# Designing a minibinder against Cas2

The target is CRISPR-associated endoribonuclease Cas2: MQVILVYDIIEKRVARVLKVCKKYLYWVQNSVFDGEITEAKLEKLKAELKKIINEKEDSIIIYTFKSTRYTKREIIGIKKGGEEIIL

The starting minibinder is: MSAREEKARRILRIVREQGLPEDFYRELESVVDEFPPNDDLSIFMMKQIARFAKTDPVLTKALIAVLRSRLRRKAERAAS

Here is the predicted structure of the unmutated complex.
Amino acid sequence: MQVILVYDIIEKRVARVLKVCKKYLYWVQNSVFDGEITEAKLEKLKAELKKIINEKEDSIIIYTFKSTRYTKREIIGIKKGGEEIIL
Amino acid sequence: MSAREEKARRILRIVREQGLPEDFYRELESVVDEFPPNDDLSIFMMKQIARFAKTDPVLTKALIAVLRSRLRRKAERAAS
């Protein structure tokens, strides 16, 4: 399944988060990653990230595209940005 | 114009109508002009851009960057 991961992590933790994301996904730019990943590896990625971040200060948004018609949005930590709209 | 390019242009119009900042619209338009979408995933990503353009500028910017990166890499492989 295709995943897009976007984060906003405070400076003291951001290098560790970047290193973890690079193990699983392609670094597009800044805090944006994308790639094809199994559900099992996505769960591992999320578990590793939860060990690093402070959910009261940091934000991670994960968009999962299982098909051309199905999108899942997950937020770990502070919600930054966005309301869903329907096309 | 191909069927996928026609669909991409329709999505561009929707994105503009949904109030995407002009800079984002111009960036997305330039991506489509330079790298006409030719697969279903790229069209799907444009639909997500249109879906979130009004309410999630962080995601919208990320989706445009990902779309450009994917289309560029695909075009480079096809040209080699």

All structures and binding effects described here are predicted by computation rather than measured in a laboratory.

## Q48V and A62V

What happens when binder positions 48 and 62 both become valine? The pair is predicted to be neutral and is not kept. Glancing contacts become packing, V48 against target F65 and V62 against target V32. However, the binder shifts and its D56 loses a hydrogen bond to target Y63, which may cancel the gain.

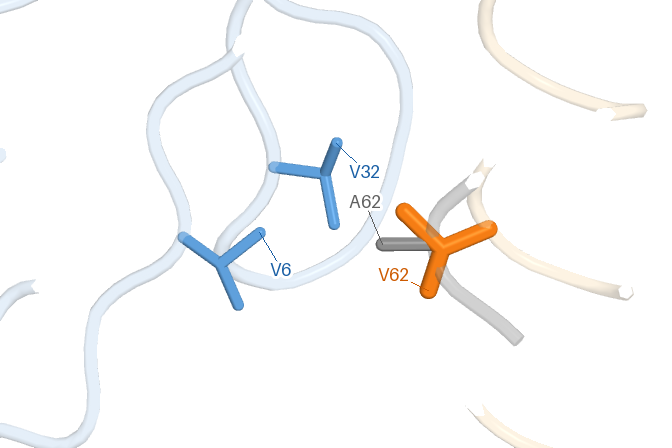
A62V, with the old side chain gray, the new one orange, and target V6 and V32 blue. The close-ups each come from a single predicted structure, whose polar contacts are dashed; some don't hold up in repeat predictions, and the text doesn't count them.

## D56A and S69T

How does alanine in the binder's loop fare alongside threonine in helix 4? This design is a poorer predicted binder. D56 had a hydrogen bond to target Y63 and a salt bridge to target R73, while S69 only grazed target Y26 and V28. Alanine can form neither bond, a plausible cause, though the variant cannot be placed reliably.

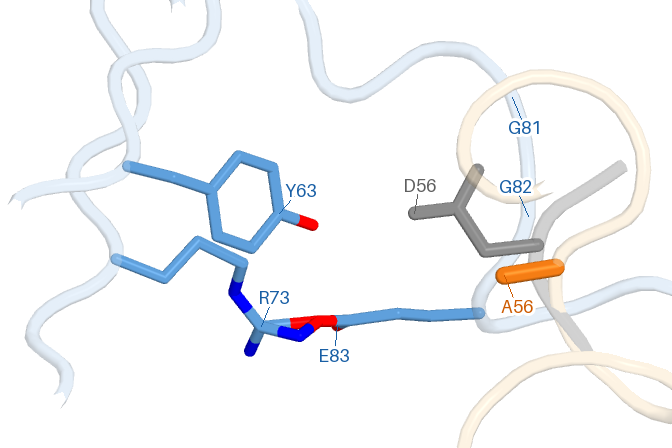
D56A near target Y63 and R73.

## A50Q and L63N

What if two nonpolar binder residues become amides? The replacements are predicted to be deleterious. A50 had no lasting contact, but L63 rested on target I4. The new binding arrangement is uncertain, so we can only infer that polar asparagine suits that hydrophobic partner poorly.

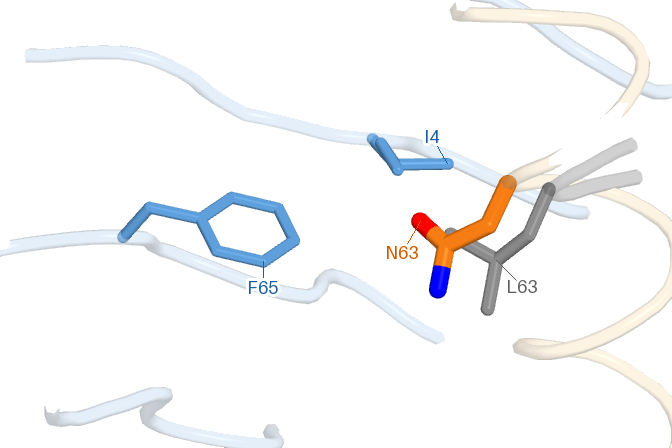
L63N near target I4 and F65.

## R9Q and V58I

What comes of glutamine at binder position 9 and isoleucine at 58? The result is a far better predicted binder and becomes the best design so far. Position 9 has no steady contact either way. Where V58 only brushed target V6, I58 packs against target I61, G82 and I85. Its extra carbon probably fills space that valine leaves open, although the two replacements are not tested apart.

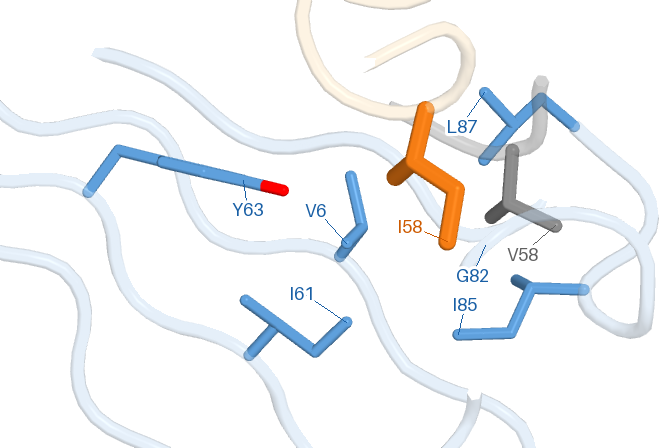
V58I among target V6, I61, G82 and I85.

## A62G and R70I

How does binder helix 4 respond to glycine and isoleucine? They are predicted to be strongly deleterious, and no dependable placement emerges. A62 lay lightly against a hydrophobic target patch, and R70 formed a salt bridge with target D34. Isoleucine cannot pair with that charge, and flexible glycine may also loosen the helix.

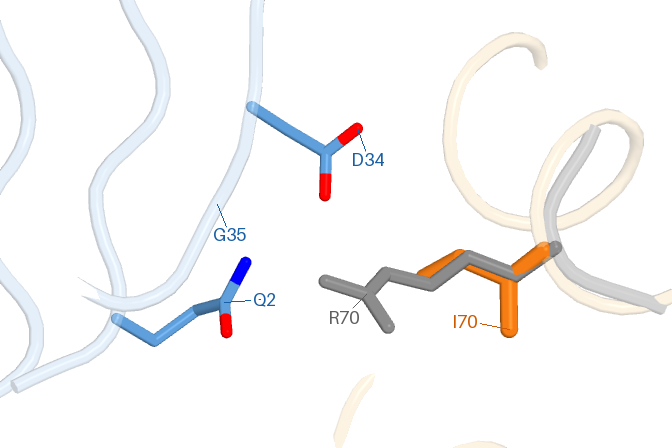
R70I, overlaid on the earlier design's pose, near target Q2 and D34.

## F52L and L59V

What do smaller hydrophobic side chains do here? They give a much poorer predicted binder. L52 loses the contact F52 made with target T71, and V59 keeps target Y63 but no longer reaches F65. Binder R51 and D56 lose contacts too, suggesting that the larger residues help seat their neighbours.

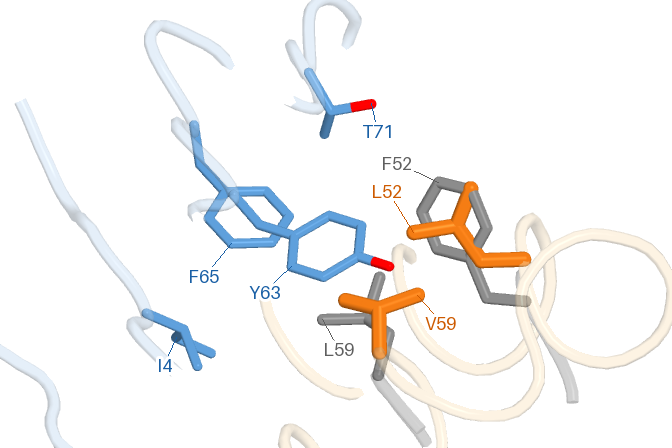
L59V and F52L near target Y63, F65 and T71.

## K61I and R70G

What follows when helix 4 gives up two positive charges? The change is predicted to be deleterious. Binder K61 lay against target L87, presumably through its long hydrocarbon stem, and R70 paired with target D34. Neither new residue holds a contact, and fresh packing of binder M45 on target Q2 apparently cannot compensate.

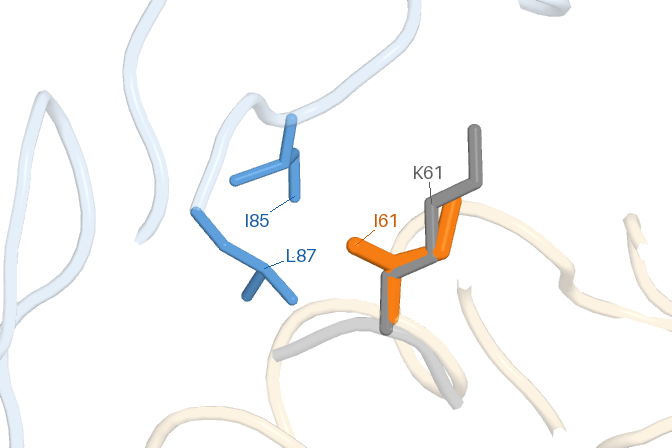
K61I near target I85 and L87.

## R51V and F52M

And if two neighbours in binder helix 3 change together? This is a far poorer predicted binder. R51 had packed against target R69 and hydrogen-bonded to its backbone, while F52 leaned on target T71. Both new residues disengage and the binder shifts, so the original pair may help position this helix.

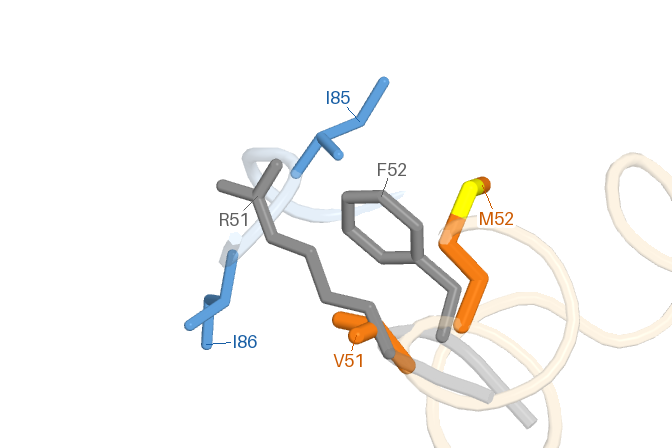
R51V and F52M, with the old binder overlaid on the new pose, and target I85 and I86.

## E34Q, M46L, I58V and R70E

How do these four replacements add up? Together they are predicted to be deleterious. Binder positions 34 and 46 make no lasting contact. V58 touches target V6 and G82 but gives up I61 and I85, and E70 puts a negative charge beside target D34. Lost packing and repulsion could both contribute.

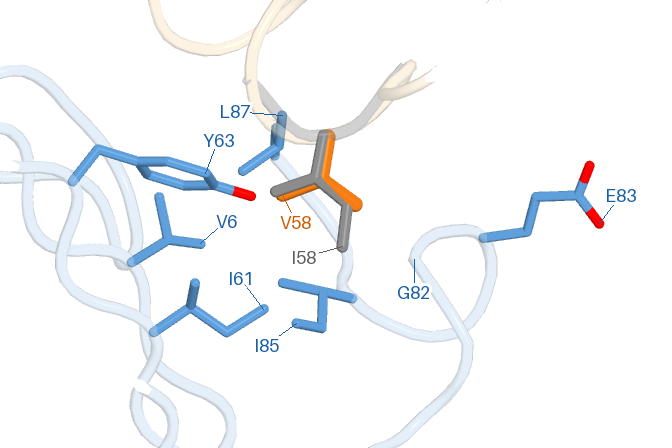
I58V among target V6, I61, G82 and I85.

## F44H and D56G

What about histidine at binder position 44 with glycine at 56? The design is a much poorer predicted binder. H44 retains packing on target F65 and T68 and adds hydrogen bonds to target T71 and the T68 backbone. But G56 lets go of target Y63, the binder moves, and its R70 loses target D34. Those losses seem to outweigh the new bonds.

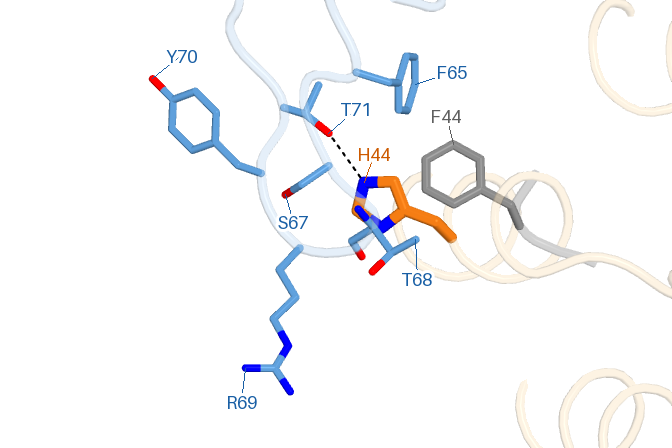
F44H near target F65, T68, R69 and T71.

## M1P, F24Q, D33N and N38G

What do four replacements in the binder's first half bring? They are predicted to be beneficial, and all four join the best design so far. None contacts the target steadily, before or after. Binder M45 gains packing on target Q2, but the contacts do little to explain the improvement.

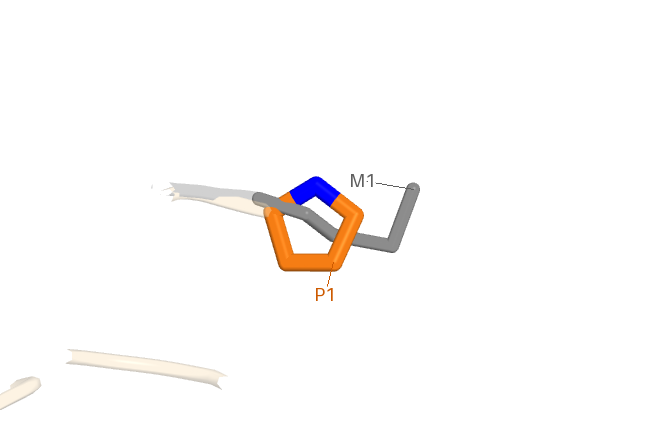
M1P, with no target residue close enough to draw.

## L41F and I58V

What if binder position 41 grows while 58 shrinks? A far poorer predicted binder results. F41, like leucine, only grazes target Q2, and binder M45 loses its contact there. V58 keeps target G82 but drops I61 and G81, again suggesting that valine is too short.

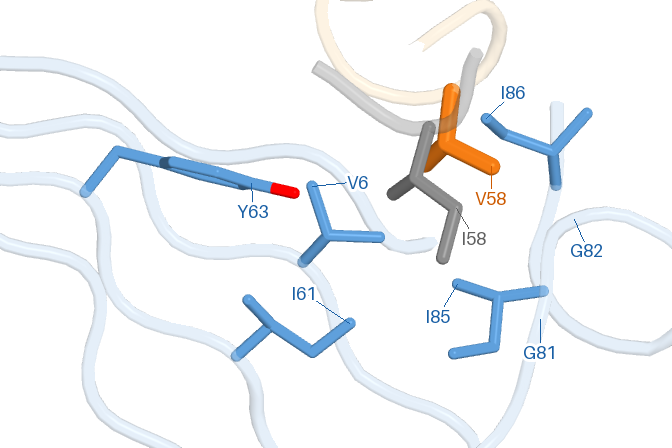
I58V near target I61, G81 and G82.

## R51M and R73H

How does the binder fare with two arginines exchanged? The exchange is predicted to be strongly deleterious. M51 merely brushes target T68, and its side chain cannot donate arginine's hydrogen bond to the target R69 backbone. H73 loses the packing that binder R73 had on target Y26, perhaps for lack of reach.

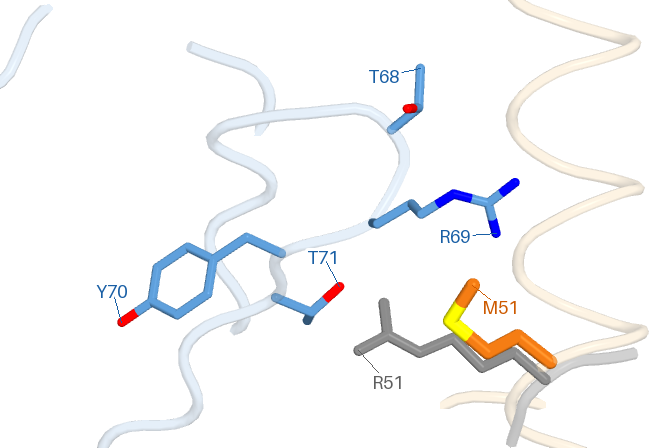
R51M near target T68 and R69.

## D56L, I58R, L59W and K61Y

What happens when the binder's loop and the start of helix 4 are rewritten? The outcome is a much poorer predicted binder. L56 and R58 hold no contacts, W59 trades target Y63 and F65 for V6, and Y61 leaves target L87. The binder shifts, plausibly because this largely nonpolar patch cannot accommodate the added bulk and charge.

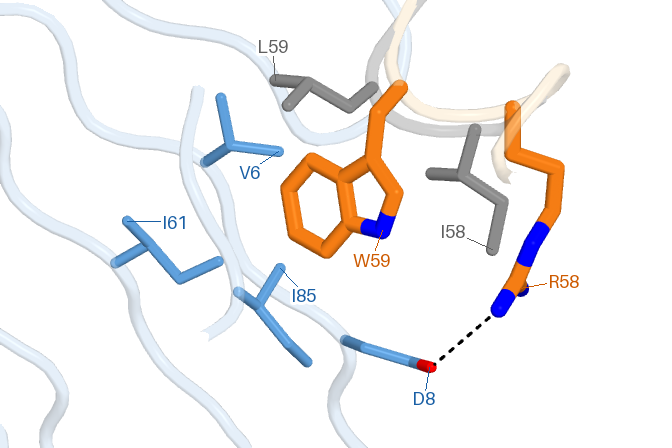
I58R and L59W, with the old binder overlaid on the new pose, near target V6, D8, I61 and I85.

## E34Q and L63I

What does a leucine isomer do, paired with glutamine at binder position 34? The combination is predicted to be neutral, and the best design so far stands. Position 34 stays out of contact, and I63 touches target I4 more lightly than leucine did. Gains elsewhere, including a hydrogen bond from binder Q48 to target T71, may balance packing lost by binder I58 and L59.

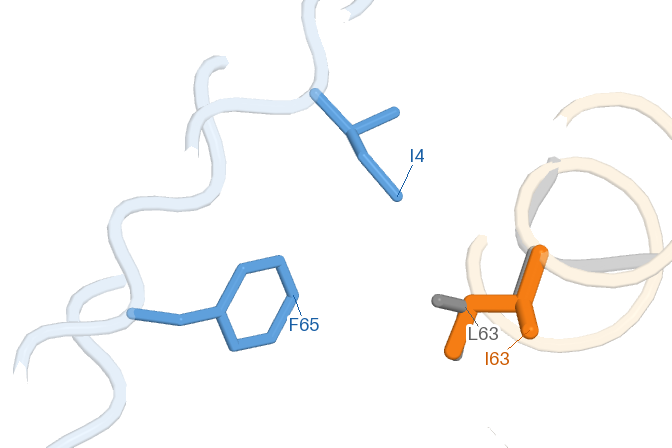
L63I near target I4 and F65.

## F52H and L63I

And the same isoleucine with histidine at binder position 52? This pair is predicted to be strongly beneficial, and both enter the best design so far. I63 rests on target I4 as leucine did, H52 only grazes target T71 where phenylalanine packed, and binder Q48 gains a hydrogen bond to T71. The previous design points toward H52, alone or with I63, but it also had that bond, so the contacts leave the large gain unexplained.

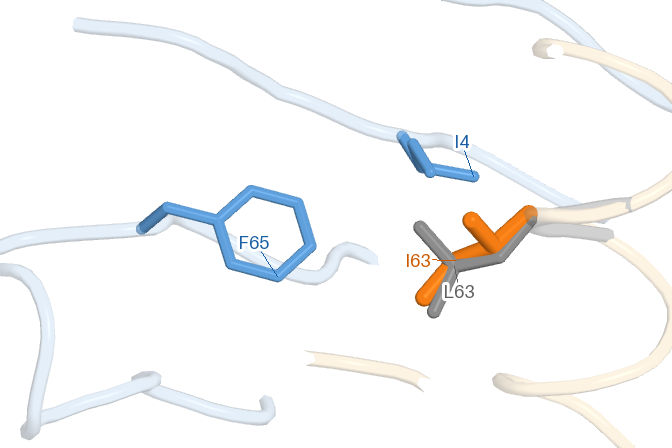
L63I beside target I4 and F65.

## I58V and R70E

How do valine at binder position 58 and glutamate at 70 behave as a pair? They make a far poorer predicted binder. V58 exchanges target I61 and G81 for Y63, and E70 forfeits the salt bridge to target D34. Shorter reach and reversed charge are both likely contributors.

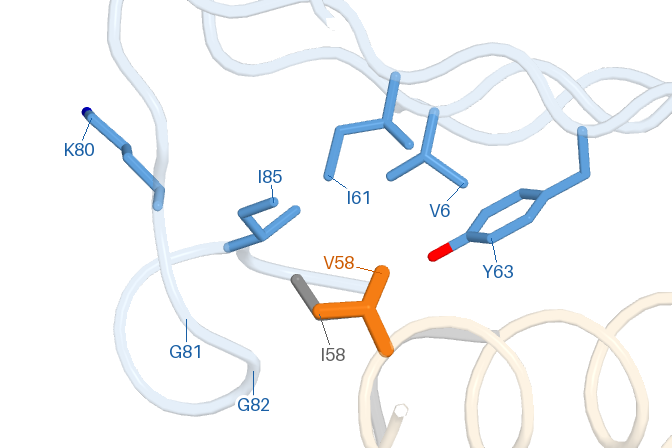
I58V near target I61, Y63, G81 and G82.

## F44I, L59V, K61L and R70K

What is the effect of three aliphatic residues and a lysine? The set is predicted to be highly deleterious. Binder K70 preserves the salt bridge to target D34, and V59 still meets target Y63. However, I44 loses target T68, L61 loses target L87, and binder Q48, R51 and D56 also shed contacts. Keeping the charge pair appears insufficient.

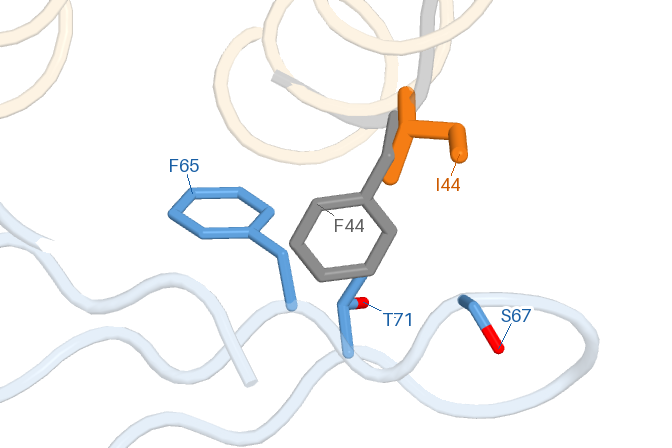
F44I, with the old binder overlaid on the new pose, near target F65, S67 and T71.

## K7L, L41F, Q48N and S80Q

Where do four scattered replacements lead? They yield a poorer predicted binder. Binder positions 7 and 80 have no steady contacts, and F41 settles on target Q2, which leucine only brushed. N48 keeps target F65 and T71 but loses the hydrogen bond to the T68 backbone, possibly because asparagine is one carbon shorter.

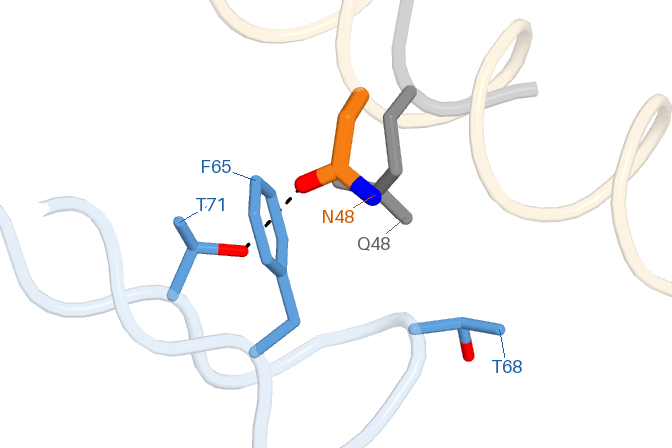
Q48N near target F65, T68 and T71.

## What Cas2 wants from a binder

The best design overall carries M1P, R9Q, F24Q, D33N, N38G, F52H, V58I and L63I: PSAREEKAQRILRIVREQGLPEDQYRELESVVNEFPPGDDLSIFMMKQIARHAKTDPILTKAIIAVLRSRLRRKAERAAS

It is a far better predicted binder than the starting design, and its interface is modelled with confidence.

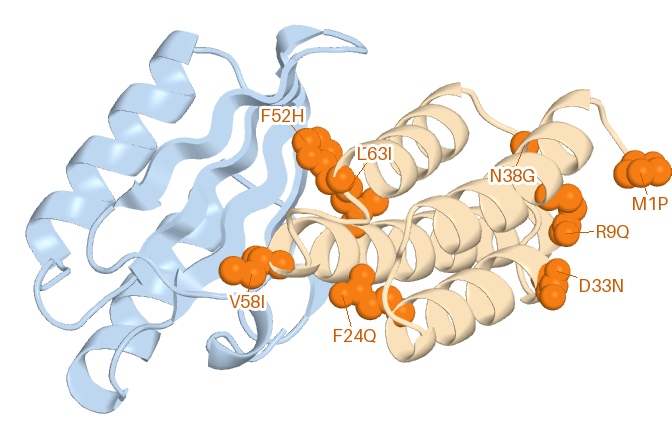
The final complex, with the target pale blue, the binder pale orange, and side chains that differ from the start as orange spheres.

Because replacements come in groups, preferences at single positions are inferences. The predictions favor closely fitted hydrophobic side chains on the target's strands: binder I58 against target I61 and the nearby G81 and G82, binder L59 against target Y63, binder I63 and V66 against target I4, and binder F44 against target F65.

Around these, they favor long or polar side chains with specific partners. Binder Q48 bonds to target T68 and T71, binder D56 to target Y63 and R73, and positively charged binder R70 to target D34. Binder R51, K61 and R73 lie against target R69, L87 and Y26, respectively. At binder position 52, designs with a ring, especially histidine, fare better than those with leucine or methionine.

The predictions disfavor binders with valine or arginine at 58, an acidic or uncharged residue at 70, or asparagine at 63, and those that give up R51 or D56.